A methionine on one helix of the target, a DUF2489 domain-containing protein from Micrococcaceae, lay within a hydrophobic patch bordered by charged side chains. A series of nanobody variants was compared at this site. All structures and binding effects described here were computed, and only experiments could confirm them.

Target sequence: MRRLSDVELEIIENGEDDWVLFAHVMGIVADSSRTTLSEPEVLEIASSVCLDLCESGFAKLGRYTDKEAFVAWPESGAELRRRLRNEIDHPPRGIDRELNLMRIMVDILPEGLRAWKQEP

Starting nanobody: EVQLLESGGGLVQPGGSLRLSCAASGFISRNAFMSWVRQAPGKGPEWVSGIMMGKTHTYYADSVKGRFTISRDNSKNTLYLQMNSLRAEDTAVYYCARVMVDDTKIFYDYRGQGTLVTVSS

A model of the two together, with the target as the first chain:
Amino acid sequence: MRRLSDVELEIIENGEDDWVLFAHVMGIVADSSRTTLSEPEVLEIASSVCLDLCESGFAKLGRYTDKEAFVAWPESGAELRRRLRNEIDHPPRGIDRELNLMRIMVDILPEGLRAWKQEP
Amino acid sequence: EVQLLESGGGLVQPGGSLRLSCAASGFISRNAFMSWVRQAPGKGPEWVSGIMMGKTHTYYADSVKGRFTISRDNSKNTLYLQMNSLRAEDTAVYYCARVMVDDTKIFYDYRGQGTLVTVSS
């Protein structure tokens, strides 16, 4: 049985009733550290955590649409890792680098919610 | 339904400071990305700063980084924007809002009526 880290538990908890922004994951990662992490360190850890959740079948990465809907990215595995890095590194024209981190969303799946509720 | 009321705007000289407040009524999701957005006369809206509700990490547009500070008082359900080293180009109506971001556009779930900041010598 896969154990969930404290960071993973908080992400899943925040995803119970809503989608979780990638920037929210970054905030969770930053707040969990005893020392001040650099932005690249927070980005790398947040990316790794999101990818691990997806690999476990607990989450999907995707985006928000103007119809107030979540649209999952179709990639998986190594392609998903590359997709996430590309989205972080290449903001659309007219989007501030820091605002760009709000375009990426995490949808917590039923399997993730069940794992969260079963943690001792 | 959420209602937002901005206050604290006014006339200030370049180099001066102002503190804006945004009082919220109603429930704001802990997953909301709450922001300050400004609109100068004759221009489109410009995102200024944001914070995830319930987190301490703050976000800023390049144009204001180092001069502006967003903060939150959960007990009063209020957001703040401390604006220092103000410049003429900061003149705008400032709104607080819940924003959502698509690939190319910023969308507002809800926003207030705004407060006017004028920076003039």
């Amino acid at each position: 049985m896969r154990r969930l880290s404290d960071v993973e538990l908080e992400i899943i908890e925040n995803g119970e009733d809503d989608w979780v922004l990638f920037a929210h994951v970054m905030g969770i990662v930053a707040d969990s550290s005893r020392t001040t992490l650099s932005e690249p360190e927070v980005l790398e850890i947040a990316s790794s955590v999101c990818l691990d959740l997806c690999e476990s079948g607990f989450a999907k990465l995707g985006r928000y649409t103007d119809k107030e809907a979540f649209v999952a990215w179709p990639e998986s595995g190594a392609e998903l890792r590359r997709r996430l890095r590309n989205e972080i590194d290449h903001p659309p024209r007219g989007i501030d680098r820091e605002l760009n981190l709000m375009r990426i969303m995490v949808d917590i799946l039923p399997e993730g919610l069940r794992a969260w509720k079963q943690e001792p | 339904e959420v209602q937002l009321l901005e206050s604290g705007g006014g006339l200030v000289q370049p180099g001066g400071s102002l503190r804006l407040s945004c009082a919220a009524s109603g429930f704001i999701s802990r997953n909301a990305f709450m922001s300050w957005v400004r609109q100068a006369p004759g221009k489109g809206p410009e995102w200024v700063s944001g914070i995830m509700m319930g987190k301490t990490h703050t976000y800023y547009a390049d144009s204001v980084k180092g001069r502006f500070t967003i903060s939150r008082d959960n007990s009063k359900n209020t957001l703040y924007l401390q604006m220092n080293s103000l410049r003429a180009e900061d003149t705008a109506v400032y709104y607080c809002a819940r924003v959502m971001v698509d690939d190319t556009k910023i969308f507002y779930d809800y926003r207030g009526q705004g407060t006017l900041v004028t920076v003039s010598s």

Residues were numbered sequentially along each chain, without an antibody numbering scheme. The methionine was target M102, and binder residues F33, Y59 and V101 reached it from CDR1, CDR2 and CDR3 respectively. Each round made substitutions in the best design so far and was judged against it.

## Round 1: Y59L/D103L

Binder Y59 lay against target A23, E98 and M102 and hydrogen-bonded to the A23 backbone, while D103 in CDR3 formed salt bridges with target R63 and R103. Replacing both with leucine was predicted to be very harmful. L59 touched only target E98, and L103 only R63. Leucine offers neither a hydroxyl nor a charge, so either substitution could have been costly.

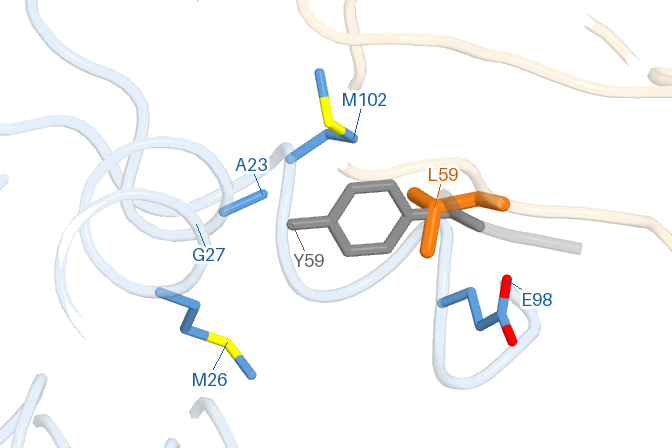
Y59L is shown with the old side chain in gray, the new in orange, and target A23, E98 and M102 in blue. Here and below, any dashes link polar atoms that lie close in one sampled model; the description keeps to bonds found in a majority of the models.

## Round 2: F33R/D102E

Binder F33 rested on target M102, and D102 in CDR3 paired with target R63. The predicted effect of F33R/D102E was strongly negative. No reliable binding arrangement emerged, although a charge beside the hydrophobic patch was a plausible cause.

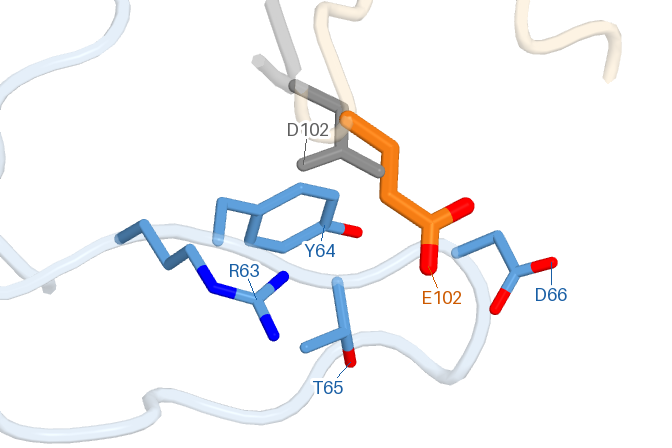
D102E is shown near target R63, Y64, T65 and D66.

## Round 3: R30H/F33L

In CDR1, R30 hydrogen-bonded to target N14 and the E13 backbone, while F33 covered target M102. Together, R30H/F33L was predicted to be very harmful. H30 merely grazed target H24, though L33 still reached M102. The lost hydrogen bonds and the smaller hydrophobic face may both have mattered.

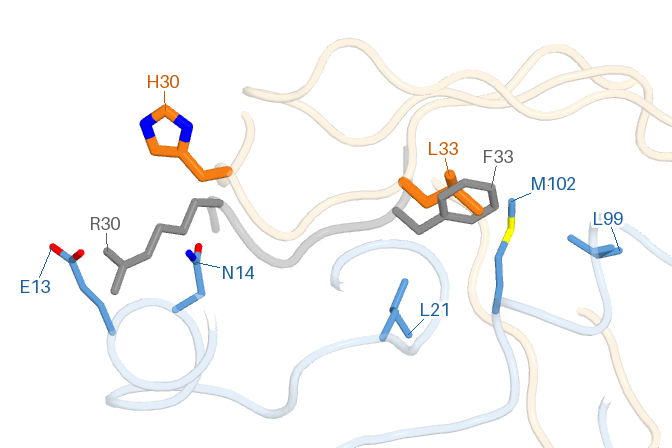
R30H/F33L is shown with target E13, N14, L21, L99 and M102.

## Round 4: N31H/F33L

Here F33L, beside target M102, accompanied replacement of N31, a CDR1 residue hydrogen-bonded to target H24 and the N14 backbone. The predicted effect was sharply negative. The nanobody could not be placed with confidence, so contacts offered no explanation.

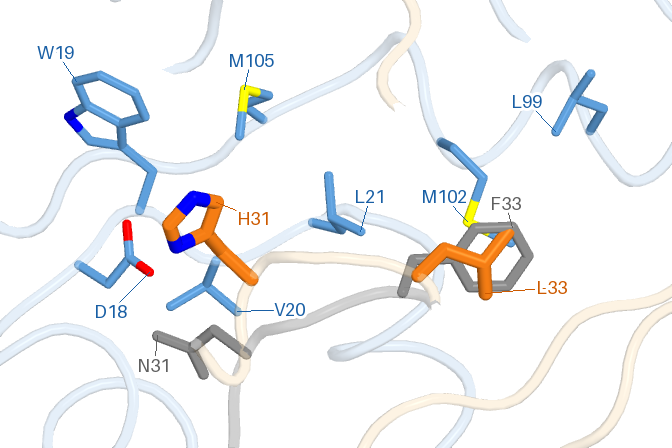
N31H/F33L is overlaid on the earlier design's pose, near target D18, W19, L21 and M102.

## Round 5: M52H/D103V

M52 in CDR2 nestled against target L21 and H24, and binder D103 bridged target R63 and R103. M52H/D103V was predicted to be highly harmful and left the binding geometry uncertain. A polar ring may have suited the patch poorly, and valine could not pair with arginine.

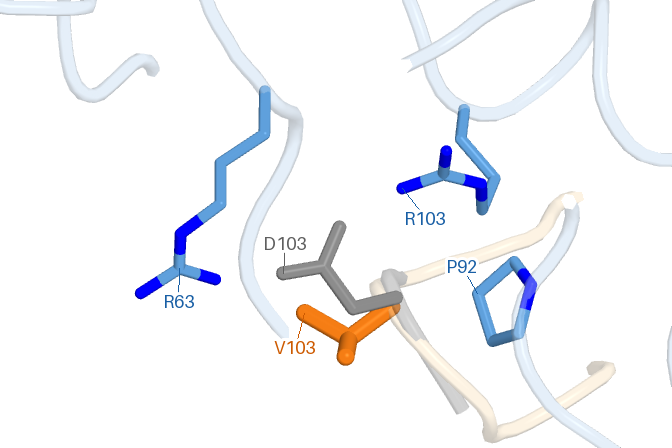
D103V is shown beside target R63, P92 and R103.

## Round 6: F33L/F107Y

This round altered two binder phenylalanines, F33 on target M102 and F107, in CDR3, on target D66. The predicted effect was negative. L33 kept its partner and Y107 added target Y64, but the framework lost W47's contact with target D96 and Y60's backbone hydrogen bond to target E98. Those losses may have outweighed the new packing.

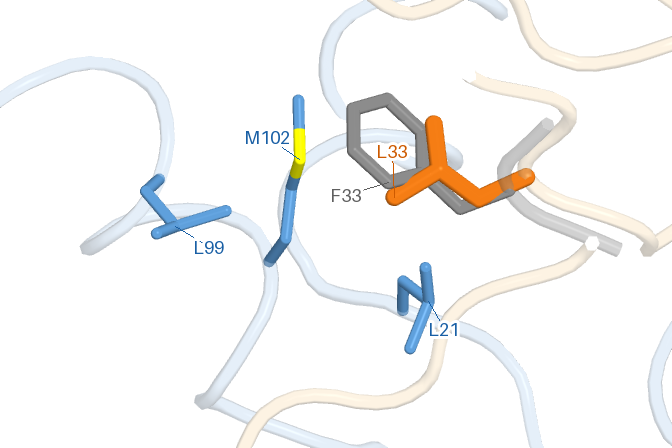
F33L is shown with target L21, L99 and M102.

## Round 7: M52H/Y59V

Both substitutions fell in CDR2, where M52 met target L21 and H24, and Y59 met target A23, E98 and M102. A large negative effect was predicted, with no dependable model of the complex. Weaker packing across the patch was one possible reason.

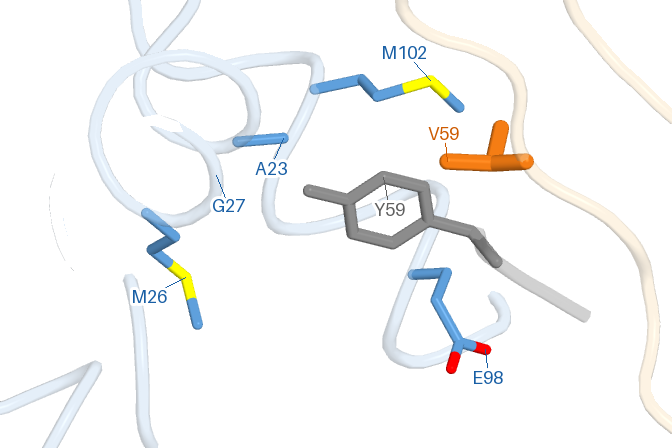
Y59V is shown near target A23, G27, E98 and M102.

## Round 8: M52I/D102G

M52I/D102G changed the binder methionine on target L21 and H24 and removed the aspartate paired with target R63. The predicted effect was strongly positive, and this became the best design so far. I52 lay against target H24, while G102 only brushed the surface. Binder D103 lost its salt bridge to target R103 but gained contact with T65 and backbone-mediated hydrogen bonds with D66. Isoleucine may have fitted better, or glycine may have let CDR3 settle differently; their contributions were not separated.

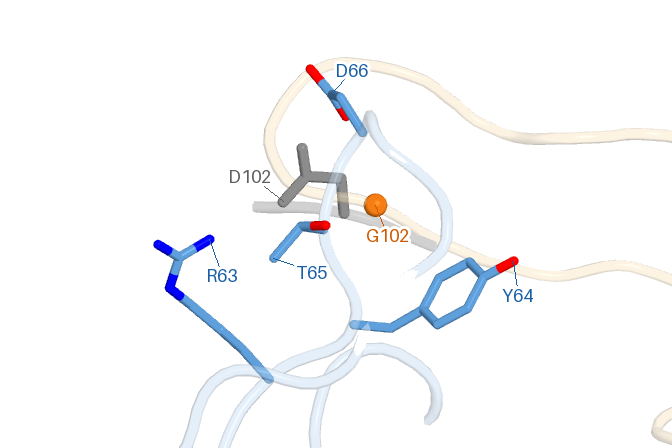
D102G is shown beside target R63, Y64, T65 and D66.

## Round 9: K55V/T56S

In CDR2, K55 formed salt bridges with target E10 and D31 and ran along H24, G27 and I28, while binder T56 hydrogen-bonded to D31. K55V/T56S was predicted to be helpful and was carried forward with M52I/D102G. V55 sat on target G27 and I28, and S56 preserved the D31 hydrogen bonds. Binder R30 left target N14 to pair with E10, perhaps compensating for the lysine while a compact side chain covered the helix.

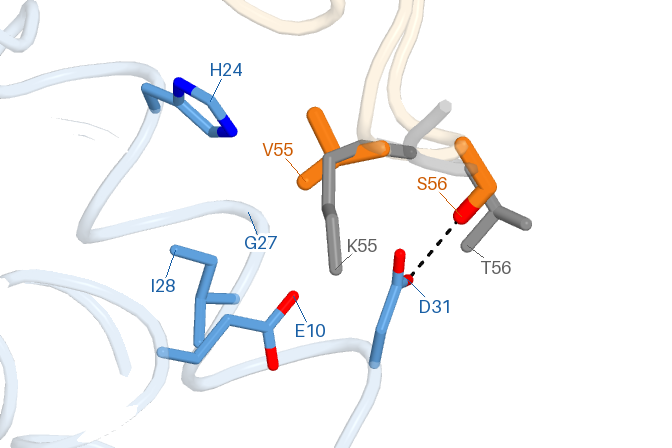
K55V/T56S is shown with target E10, H24, G27, I28 and D31.

## Round 10: I52Y/V55S

Binder I52 now contacted target L21, A23, H24 and M102, with V55 on target G27 and I28. Introducing tyrosine and serine was predicted to be very harmful. S55 hydrogen-bonded to target D31 and the G27 backbone but lost I28, and neither Y52 nor Y59 of the binder reached target M102. The new polar bonds apparently could not replace hydrophobic packing.

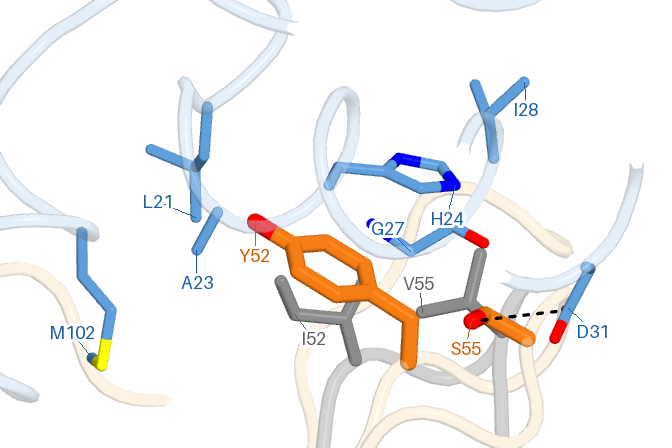
I52Y/V55S is shown with target L21, H24, G27, D31 and M102.

## Round 11: F33L/V55A

F33L/V55A shrank two binder side chains, the first touching target L99 and M102, the second G27 and I28. The pair was predicted to be harmful. L33 lost target L99, A55 lost I28, and binder I52 slipped off M102, suggesting poorer coverage of the hydrophobic surface.

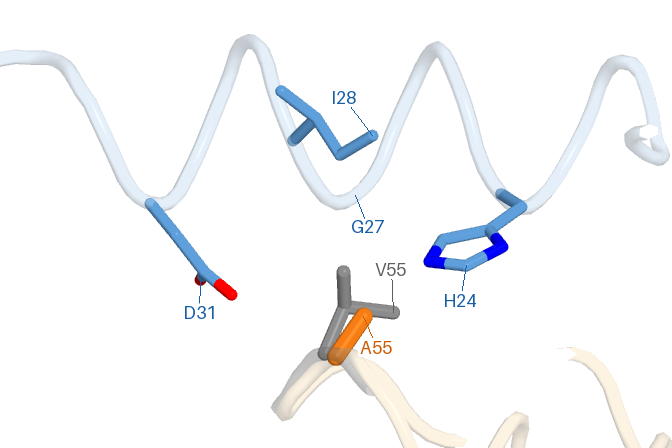
V55A is shown near target H24, G27, I28 and D31.

## Round 12: Y59W/G102E

Binder Y59 leaned on target E98 and M102, whereas G102 made only glancing contacts. Y59W/G102E was predicted to be harmless but offered no advantage and was not kept. W59 added target A23 and E102 paired with target R63, while binder R30 lost target E10 and I52 lost M102. Gains and losses may have balanced. Tolerance of glutamate here also hinted that F33R had been the problem in round 2.

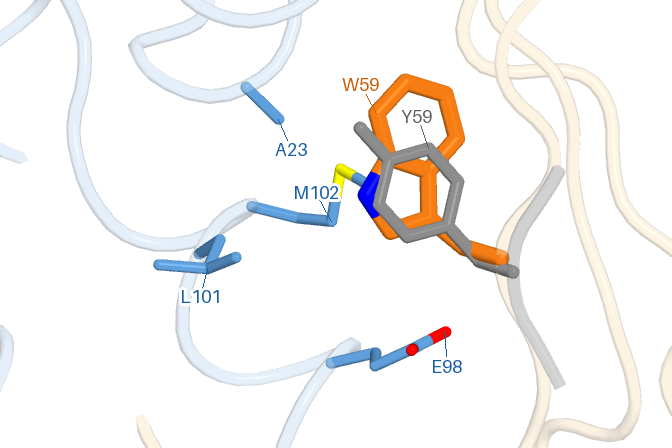
Y59W is shown with target A23, E98, L101 and M102.

## Round 13: N31I/T104Y

Binder N31 hydrogen-bonded to target N14 and H24, and T104 in CDR3 to target D66. The predicted effect of N31I/T104Y was roughly neutral, leaving the best design so far unchanged. I31 lay against target N14, D18 and H24, and Y104 retained the backbone bond to D66. New packing may have offset the lost side-chain hydrogen bonds and a broken salt bridge between binder R98 and target D18.

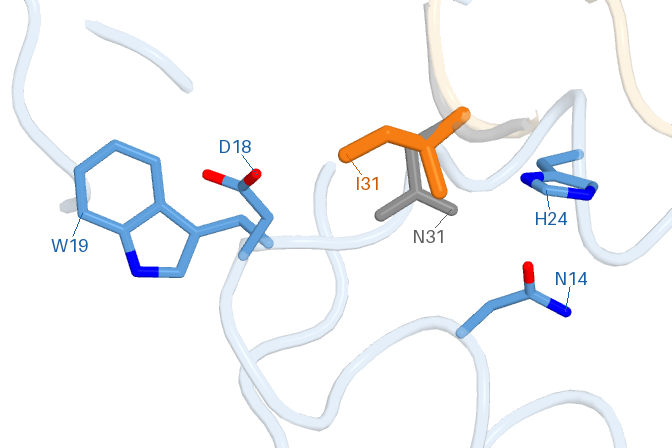
N31I is shown beside target N14, D18, W19 and H24.

## Round 14: N31R/I52S

Arginine replaced the binder asparagine bonded to target N14 and H24, and serine replaced the isoleucine on L21, A23, H24 and M102. This combination was predicted to be harmful. R31 formed salt bridges with target E16 and D17, but S52 contacted only H24. Binder F33 also lost target L99, and Y59 lost M102, so reduced hydrophobic contact was a likely cost.

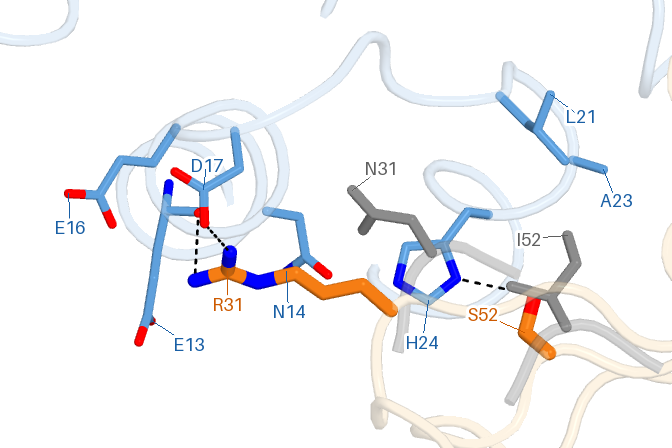
N31R/I52S is shown with target N14, E16, D17, L21 and H24.

## Round 15: V55A/D109Q

Binder V55 covered target G27 and I28, while D109 in CDR3 had no consistent partner on the target. V55A/D109Q was predicted to be harmless, without a gain, and was not retained. A55 touched only target G27, and Q109 skimmed Y64 and E68. Alanine thus seemed tolerable, pointing to F33L as the likelier liability in round 11.

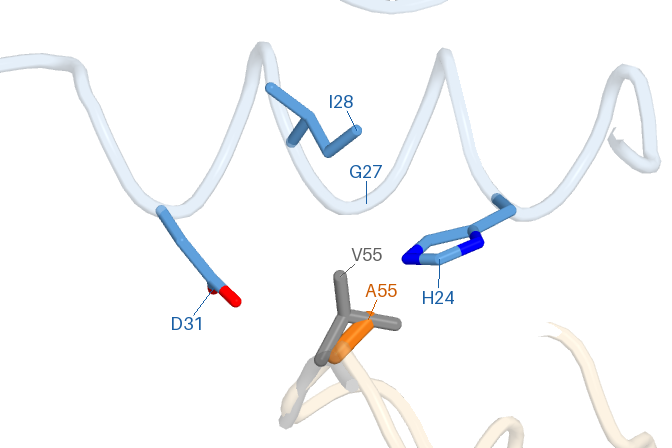
V55A is shown against target H24, G27, I28 and D31.

## Round 16: F33E/F107H

Binder F33 lay on target L99 and M102, and F107 on target D66 and E68. For F33E/F107H, the predicted effect was negative. E33 touched target L21 and M102, H107 made only faint contacts, and binder I52 lost L21 and M102. A carboxylate among nonpolar residues and looser CDR3 packing could each have contributed.

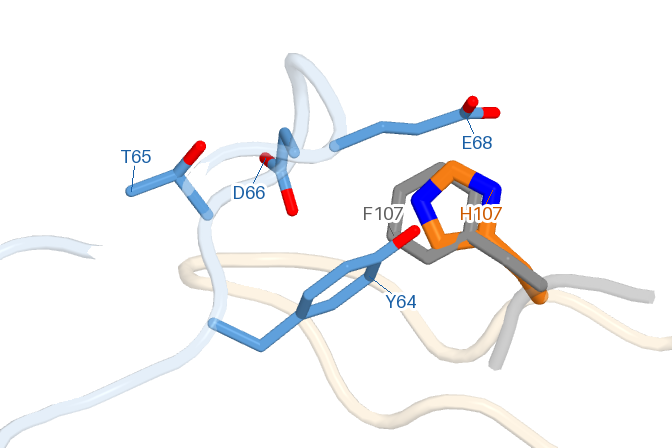
F107H is shown near target Y64, T65, D66 and E68.

## What the predictions favored

The best design overall came from round 9, carried M52I/K55V/T56S/D102G, and was predicted to bind far better than the start.

Final nanobody: EVQLLESGGGLVQPGGSLRLSCAASGFISRNAFMSWVRQAPGKGPEWVSGIIMGVSHTYYADSVKGRFTISRDNSKNTLYLQMNSLRAEDTAVYYCARVMVGDTKIFYDYRGQGTLVTVSS

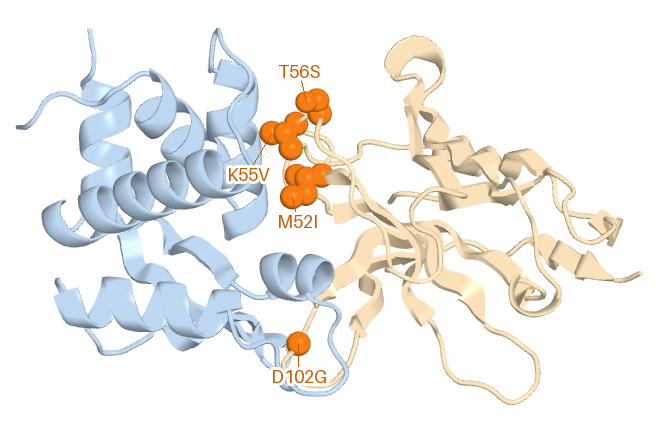
The final complex is shown with the target in pale blue, the binder in pale orange, and side chains differing from the start as orange spheres.

In this confidently modelled interface, binder F33, I52, Y59 and V101 surrounded target M102. The predictions favored phenylalanine at binder position 33, a branched aliphatic residue at 52, and an aromatic ring, tyrosine or tryptophan, at 59. A small nonpolar side chain suited position 55, beside a hydroxyl at 56 for target D31. At the rim, binder R30, K65 and D103 paired with target E10, E98 and R63 respectively, and the CDR3 backbone bonded to target D66. Binder position 102 accepted glycine or glutamate.

The predictions disfavored variants with leucine or a charge at binder position 33, polar or aromatic residues at 52, aliphatic residues at 59, or nonpolar residues at 103. Because substitutions always came in pairs, these preferences remained inferences. Overall, the favored designs kept the patch around target M102 covered, and extra polar bonds did not appear to repay a substantial loss of that packing.